# Editing a nanobody against a sigma-70 factor

The target is an RNA polymerase sigma-70 factor from Bacteroidota.

Target sequence: MYSQSPEALQQEKDLICLLKEGDERAFEKLYRLYSIRVLKKLLRFVKDEDVAVELLQDIFLKLWEKRETLDAEQSLRPFLFRIAENKITDLFRRAAYDRKLLEHLVSVSTEVCYDTEDTINLKDGESILKQAINALPPQRQKIFILCKIEGKSYEEVGALLGISAGTVNDHMVKAGRAVKKYFNTTDLALLTLMMASVPHIFKS

Starting nanobody, numbered sequentially along its chain: EVQLVESGGGLVQAGGSLGLSCSASGLTIRDYMMGWYRQAPGKQREFVARIFLSIIIEYADTVKGRFTISRDNAKNTVYLQMNSLKPEDTAVYYCSSKTASGKYYWGQGTLVTVSS

Modelled complex:
Amino acid sequence: MYSQSPEALQQEKDLICLLKEGDERAFEKLYRLYSIRVLKKLLRFVKDEDVAVELLQDIFLKLWEKRETLDAEQSLRPFLFRIAENKITDLFRRAAYDRKLLEHLVSVSTEVCYDTEDTINLKDGESILKQAINALPPQRQKIFILCKIEGKSYEEVGALLGISAGTVNDHMVKAGRAVKKYFNTTDLALLTLMMASVPHIFKS
Amino acid sequence: EVQLVESGGGLVQAGGSLGLSCSASGLTIRDYMMGWYRQAPGKQREFVARIFLSIIIEYADTVKGRFTISRDNAKNTVYLQMNSLKPEDTAVYYCSSKTASGKYYWGQGTLVTVSS
Repeated sequence: MYSQSPEALQQEKDLICLLKEGDERAFEKLYRLYSIRVLKKLLRFVKDEDVAVELLQDIFLKLWEKRETLDAEQSLRPFLFRIAENKITDLFRRAAYDRKLLEHLVSVSTEVCYDTEDTINLKDGESILKQAINALPPQRQKIFILCKIEGKSYEEVGALLGISAGTVNDHMVKAGRAVKKYFNTTDLALLTLMMASVPHIFKS
Repeated sequence: EVQLVESGGGLVQAGGSLGLSCSASGLTIRDYMMGWYRQAPGKQREFVARIFLSIIIEYADTVKGRFTISRDNAKNTVYLQMNSLKPEDTAVYYCSSKTASGKYYWGQGTLVTVSS
């Protein structure tokens, strides 16, 4: 657990105030305060160090862009980590459409176990996803597997099971809500990757 | 409309020097990551240098110590000073800007030819 001294909190508040005014030295100090911590967060999900550094730079570009909107009474940590999570999510969405990149990211992510404080590693996420799917009611589980694992359209699944595409959609919405209960919101990027690799998980 | 216009390209002897400029309009270079990339015939575009405020000034390994990126915020212009040029530096050089969303804007390019 990180301690937050009154002096450190006041120093950060002063730096944020200067940053809002466009002070580049204040920005450099905030970069130095947070860059290694943000990079460690990125490396939990992105093993290619060059890609992780590029994302780190993008996060601080965003901080500079949004500098005038900052609330000096609030820590930058939640703001920076939220941007990092969004960038990771976007990367993995694009990777889901690029099979070669997805296979690389999955291979790298499953071989690493970092600090578990704020994240679920890929191996634990696979087990949790399997449990979440197995906990679905039998028909909803069947519909979820046909749509997500076998890649069938809602109309195809409806025709196969003798139900409407609207009924298939309703089951998929409820399945999505149930699966998300097994993951906290900070692991949404990991959930997105797990959903893209569901056939791989169930083949074994 | 964002426009990046490179200038300063030309023919130079190996060992010589050349300065490139990139004039920007439609954006304020201070607020973006500005950079230089190059593309030799038949090759992929490759990174040369980038600059963002005081926290990022980076070079490709192949140009470190020979090239210098700089900016003039008042003129909204980015520069690439190229020294100790080699024939393998022959390429079309592109100015770039990168937004916080990760989108790139590109100039039209300026040709640098280094003769041996």

Every structure here is predicted, and every verdict on binding is computed from those structures rather than measured.

1. Say we engineer L53→F and E58→H into the binder's CDR2 loop: gain, loss, or no real change in binding? A predicted gain, so this mutant becomes the incumbent, the design we build on. F53 keeps leucine's contacts with target E24, F27 and W64 and also reaches E28. H58 trades a hydrogen bond to target Q57 for one to D50, and as the pose shifts, binder R50 forms a salt bridge with target E54. Removing a negative charge near these acids may help, though the edits are not tested separately.

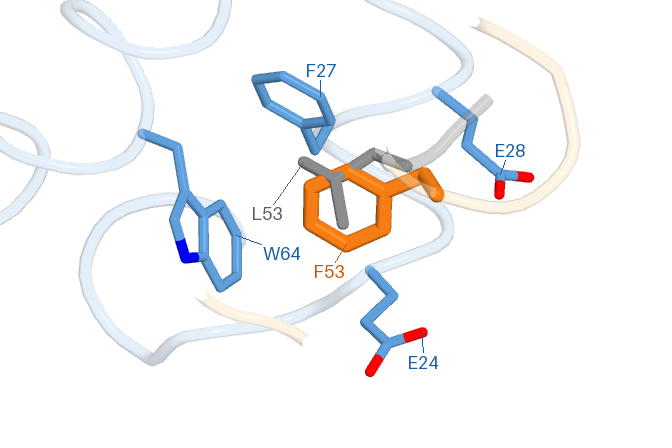
L53→F beside target E24, F27, E28 and W64, with the old side chain overlaid in gray, the new one in orange and target residues in blue. In every panel, a dashed line is a polar contact in that particular model; the text goes by what most predictions agree on, which may be fewer bonds.

2. Do R30→Q and I56→R favour or disfavour binding? They strongly disfavour it in the prediction, and the incumbent stays. Q30 offers target E24 a hydrogen bond where arginine supplies a salt bridge. I56 nestles against target F27, Y31 and Q57, whereas R56 only grazes the surface, and the pose moves. A charged group probably suits this aromatic patch poorly.

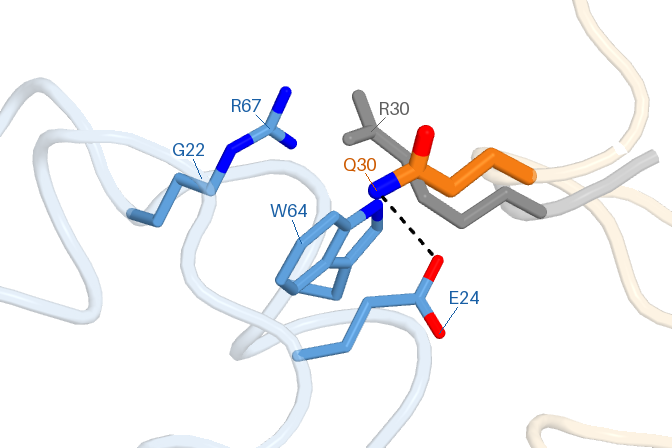
R30→Q with target G22, E24, W64 and R67.

3. Do I55→F and I56→M leave binding intact? Yes, they are predicted to improve it, and both are carried forward. F55 stays against target E28 and Y31 while exchanging R32 for F27. M56 retains isoleucine's partners and adds target F60, plausibly because its longer, flexible chain reaches further among the aromatic rings.

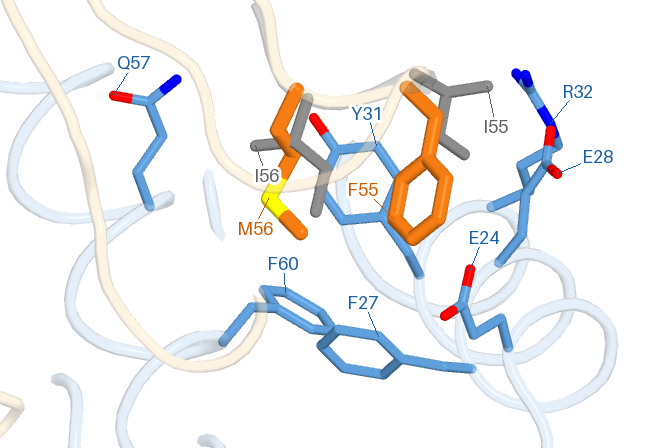
I55→F and I56→M among target F27, E28, Y31, R32, Q57 and F60.

4. Would F55→I with T99→S give the target a stronger partner than the incumbent? No, an equivalent one by prediction, so neither edit is kept. I55 loses target F27, while binder residue 99 only brushes target L61 either way. Since undoing F55 costs so little here, M56 looks the likelier source of the previous gain.

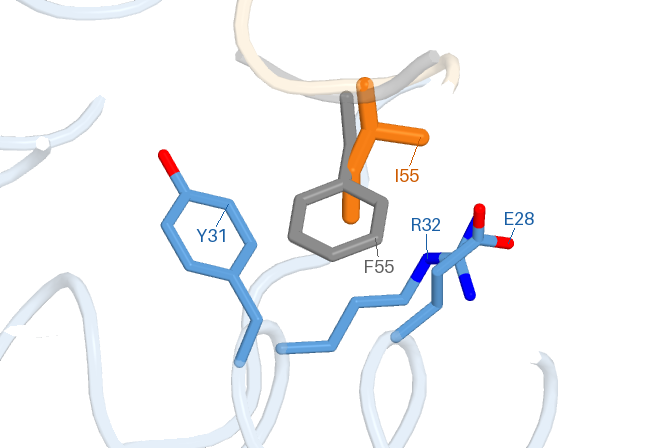
F55→I beside target E28, Y31 and R32.

5. Would a mutant with D31→P and F53→H outcompete the incumbent for the target? No, it is expected to lose. Proline gives up D31's hydrogen bond to target W64, and the pose shifts. H53 keeps phenylalanine's neighbours and adds a hydrogen bond to target E24. Suspicion therefore leans toward proline, which may also constrain the CDR1 backbone.

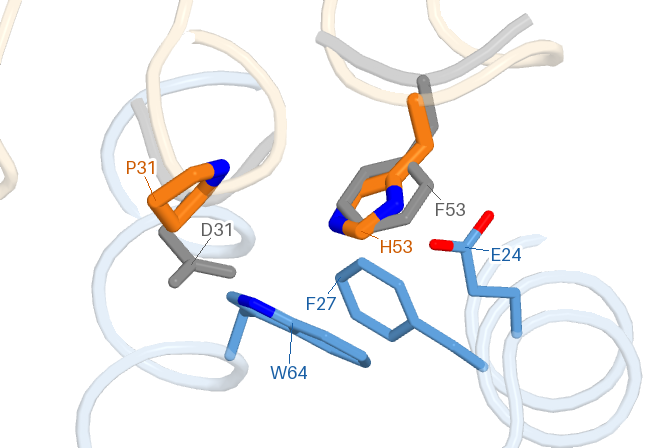
D31→P and F53→H near target E24, F27 and W64.

6. How does F52→L with M56→I stack up against the incumbent? Behind it on predicted binding. F52 spans target F27, L61 and W64, but the smaller leucine reaches only L61. I56 meanwhile lets go of target F60. Both edits thin the hydrophobic packing, so either could contribute.

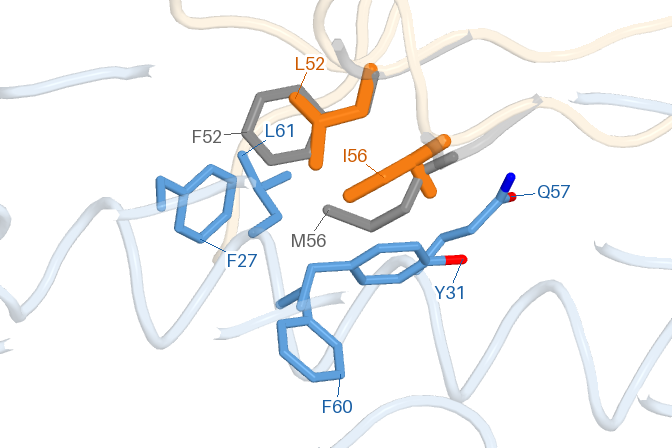
F52→L and M56→I with target F27, Y31, Q57, F60 and L61.

7. Suppose we introduce F52→H and A100→F: gain, loss, or no real change? A large computed loss. The more polar H52 holds target L61 and W64 but loses F27, and binder M56 parts from target Q57. F100 meets the same target residues as alanine, L61, K62 and E65, so its bulk finds no new partner.

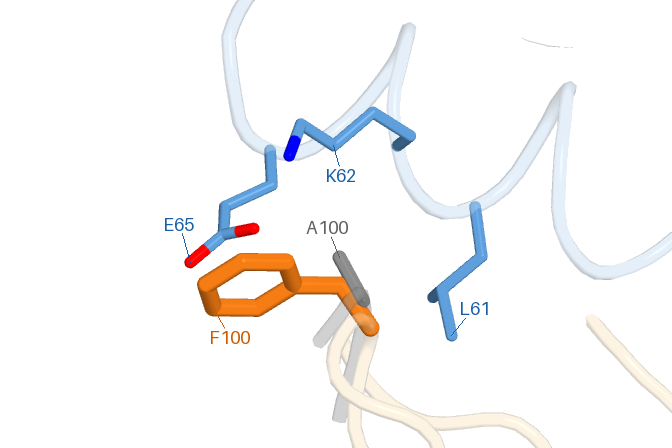
A100→F against target L61, K62 and E65.

8. Is binding favoured or disfavoured by F52→L with F55→V? Disfavoured, the prediction says. L52 again touches only target L61, and V55 keeps target E28 and Y31 without reaching F27. A salt bridge appears between binder R71 and target E24, but apparently cannot make up for the lost aromatic packing.

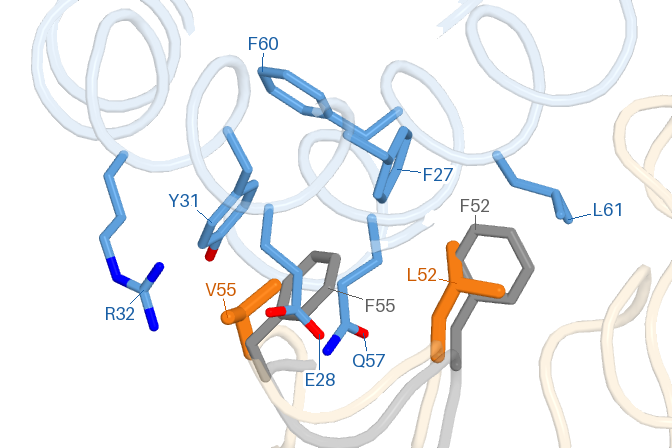
F52→L and F55→V among target F27, E28, Y31, F60 and L61.

9. Do F52→L and K98→E leave binding intact? No, they are predicted to impair it severely. The mutant cannot be placed reliably on the target, so there are no new contacts to read. In the incumbent, K98 forms salt bridges with target E54 and D58, which should repel a glutamate. The other L52 mutants fall less far, suggesting that the charge reversal adds damage.

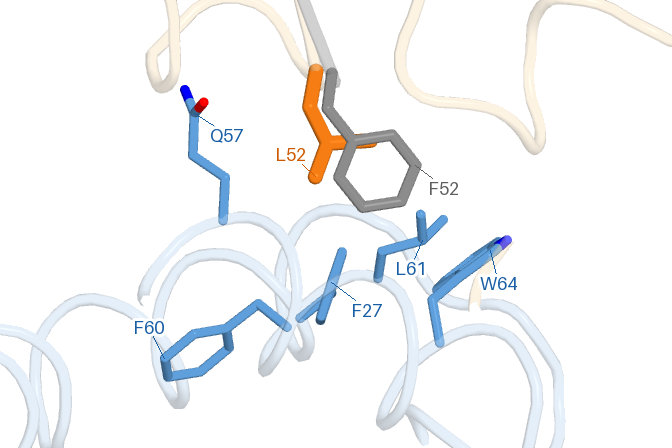
F52→L shown with target F27, Q57, F60, L61 and W64.

10. Does the target get a stronger partner from M33→I and H58→Q? Yes, a stronger one as modelled, and it becomes the incumbent. I33 lies against target Q57 and L61, just as methionine does. Q58 keeps contact with target V53 and hydrogen-bonds to the backbone of D50, whereas H58 by this stage touches only V53. That bond may explain the gain, though a better fit of isoleucine could also matter.

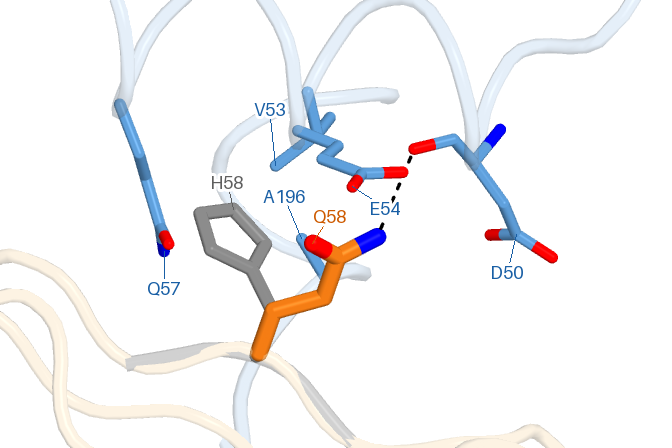
H58→Q beside target D50, V53, E54, Q57 and A196.

11. Would I33→L with F52→W outcompete this incumbent? No, it is predicted to lose by a wide margin. L33 loses target L61, while W52 gains target F60 at the expense of W64. The binder shifts, and its M56 leaves target F27 and Q57. Despite new hydrogen bonds from CDR3, the larger ring may be disturbing a close fit.

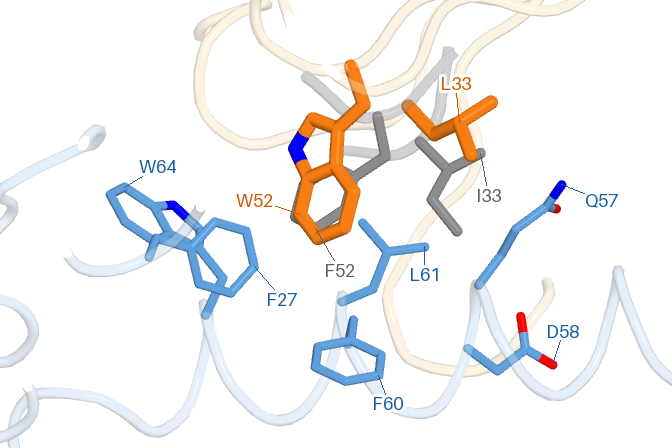
I33→L and F52→W with target F27, Q57, D58, F60, L61 and W64.

12. Where does a mutant with K98→N and A100→N stand against the incumbent? Far behind on computed binding. No trustworthy arrangement of the complex emerges. Neutral asparagine cannot replace lysine's salt bridges to target E54 and D58, and at binder position 100 it would bring a polar group beside target L61. Either could hurt.

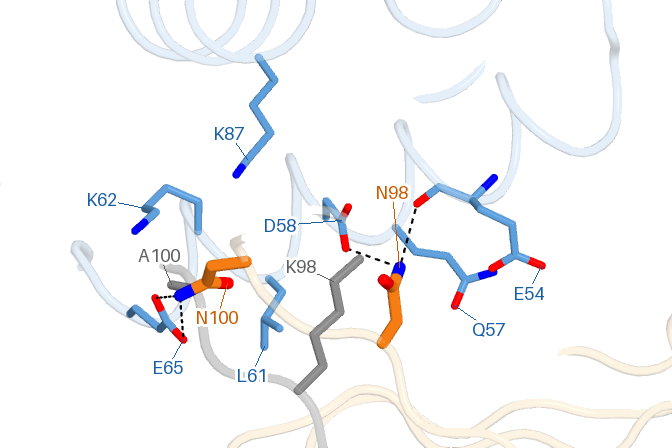
K98→N and A100→N with target E54, D58, L61, K62 and E65.

13. Say we make D31→E and Y104→F: does binding rise, fall or hold? No real change is predicted, and the incumbent stays. E31 preserves the hydrogen bond to target W64 and adds a salt bridge to R67, while F104 loses tyrosine's faint contact with target E54. An extra salt bridge evidently need not improve a design.

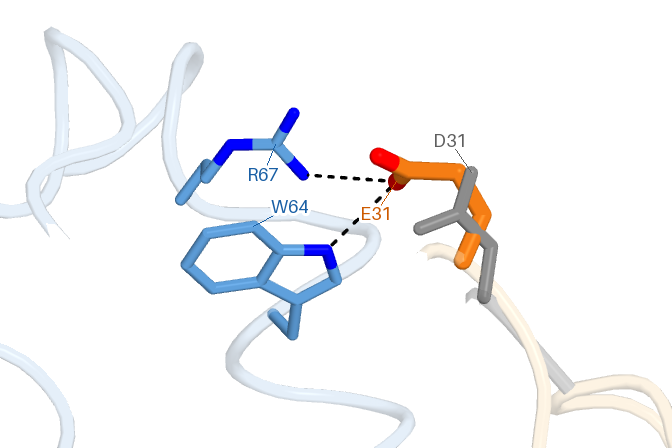
D31→E beside target W64 and R67.

14. Do I33→M and F52→Y work for or against binding? Heavily against it, as modelled. Both residues keep the same target partners, so the contacts do not explain the drop. Methionine already occupies position 33 in earlier incumbents, which points tentatively to the cost of burying tyrosine's hydroxyl among target F27, L61 and W64.

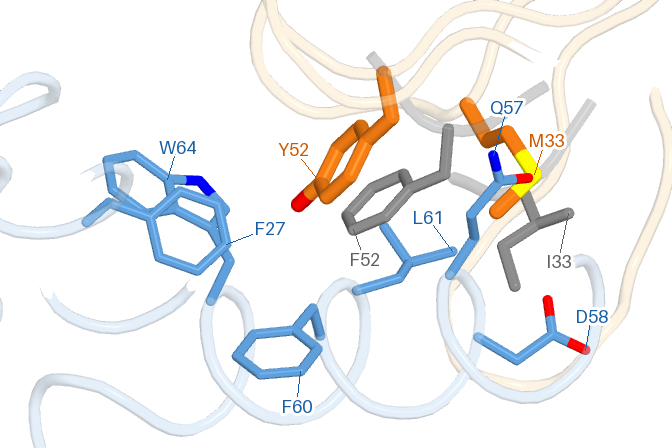
I33→M and F52→Y among target F27, Q57, D58, F60, L61 and W64.

15. Is binding left intact by M56→Y and I57→L? No, predicted binding is badly impaired. Y56 hydrogen-bonds to target Q57 but loses F27 and F60, and binder L57 gives up only marginal contacts. The pose shifts, breaking the bond from binder Q58 to target D50. A rigid tyrosine probably cannot follow methionine's path between the rings.

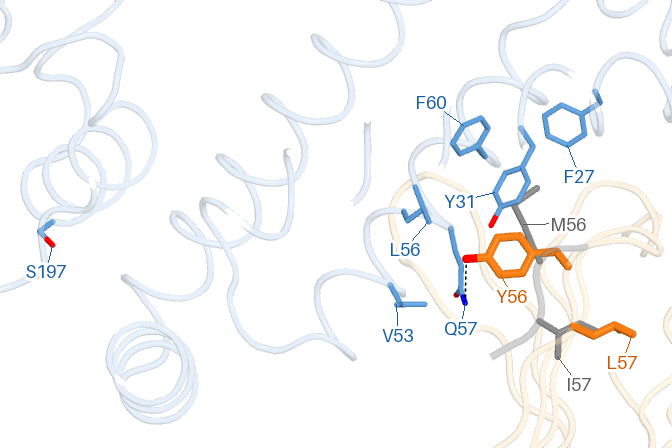
M56→Y and I57→L with target F27, Y31, Q57, F60 and S197.

16. Would F53→G with I57→L make a stronger partner for the target? No, the prediction is an equivalent one, and neither edit is adopted. Glycine gives up F53's contacts with target E24, F27 and W64, while binder residue 57 stays peripheral. The contacts do not explain this tolerance, but the ring at 53 appears dispensable here.

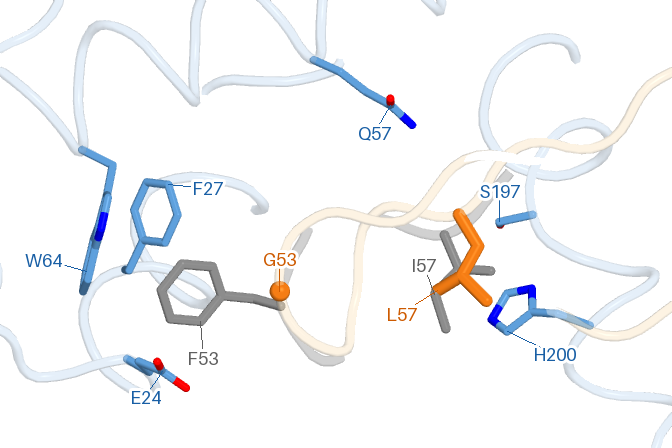
F53→G and I57→L with target E24, F27, Q57, W64 and S197.

17. Could Q58→I with A100→Y outcompete the incumbent? No, we would expect it to lose. I58 touches target V53 and Q57, but its side chain cannot hydrogen-bond to the backbone of D50. Y100 keeps only target E65, losing L61 and K62. Both the missing bond and a poorer fit at 100 are plausible causes.

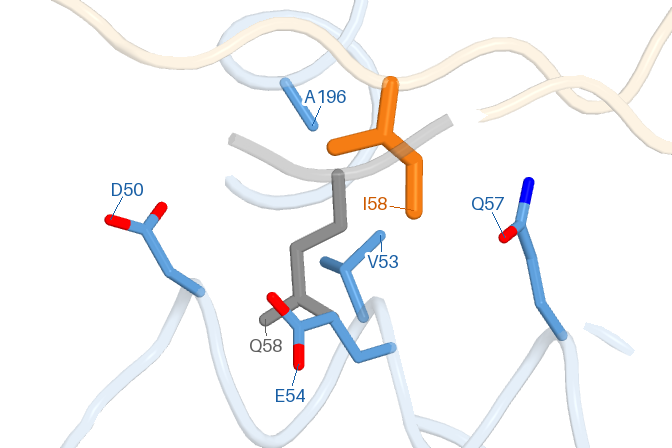
Q58→I beside target D50, V53, E54, Q57 and A196.

18. How does R30→H with Y59→M compare with the incumbent? Roughly level on predicted binding, so the incumbent stays. H30 keeps target W64 but loses the salt bridge to E24. M59 gives up Y59's backbone bond to target A196 and its contacts with S197 and V198, and binder K64 loses its bond to target M195. These contacts seem to contribute little.

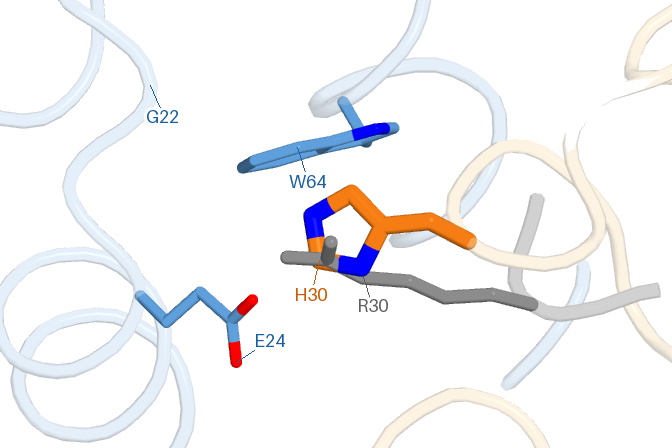
R30→H near target G22, E24 and W64.

The best design overall is mutant 10, which carries M33→I, L53→F, I55→F, I56→M and E58→Q relative to the start. It is predicted to bind far better than the starting nanobody, with a confidently modelled interface.

Final sequence: EVQLVESGGGLVQAGGSLGLSCSASGLTIRDYIMGWYRQAPGKQREFVARIFFSFMIQYADTVKGRFTISRDNAKNTVYLQMNSLKPEDTAVYYCSSKTASGKYYWGQGTLVTVSS

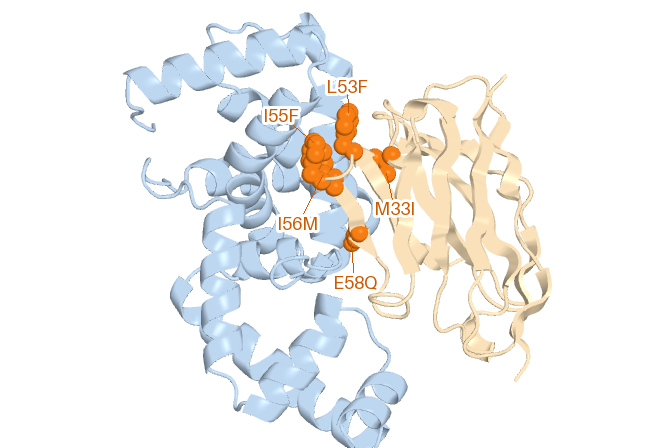
The whole final complex, with the target in pale blue, the binder in pale orange and side chains that differ from the start as orange spheres.

So what does this target want from a binder? Because the edits come in pairs, the answer is an inference. The predictions favour phenylalanine at binder position 52, against target F27, L61 and W64, and a flexible methionine at 56, reaching target F60. They favour a positive lysine at 98, facing target E54 and D58. In support, they prefer a neutral hydrogen-bonding glutamine at 58 together with isoleucine at 33, an acid at 31 that bonds to target W64, and a small alanine at 100. Binder positions 30, 53, 55 and 59 each tolerate at least some change.

The predictions argue against making binder residue 52 smaller, larger or more polar, putting arginine or tyrosine at 56, and removing the positive charge at 98. Less firmly, they also disfavour proline at 31 and added bulk at 100.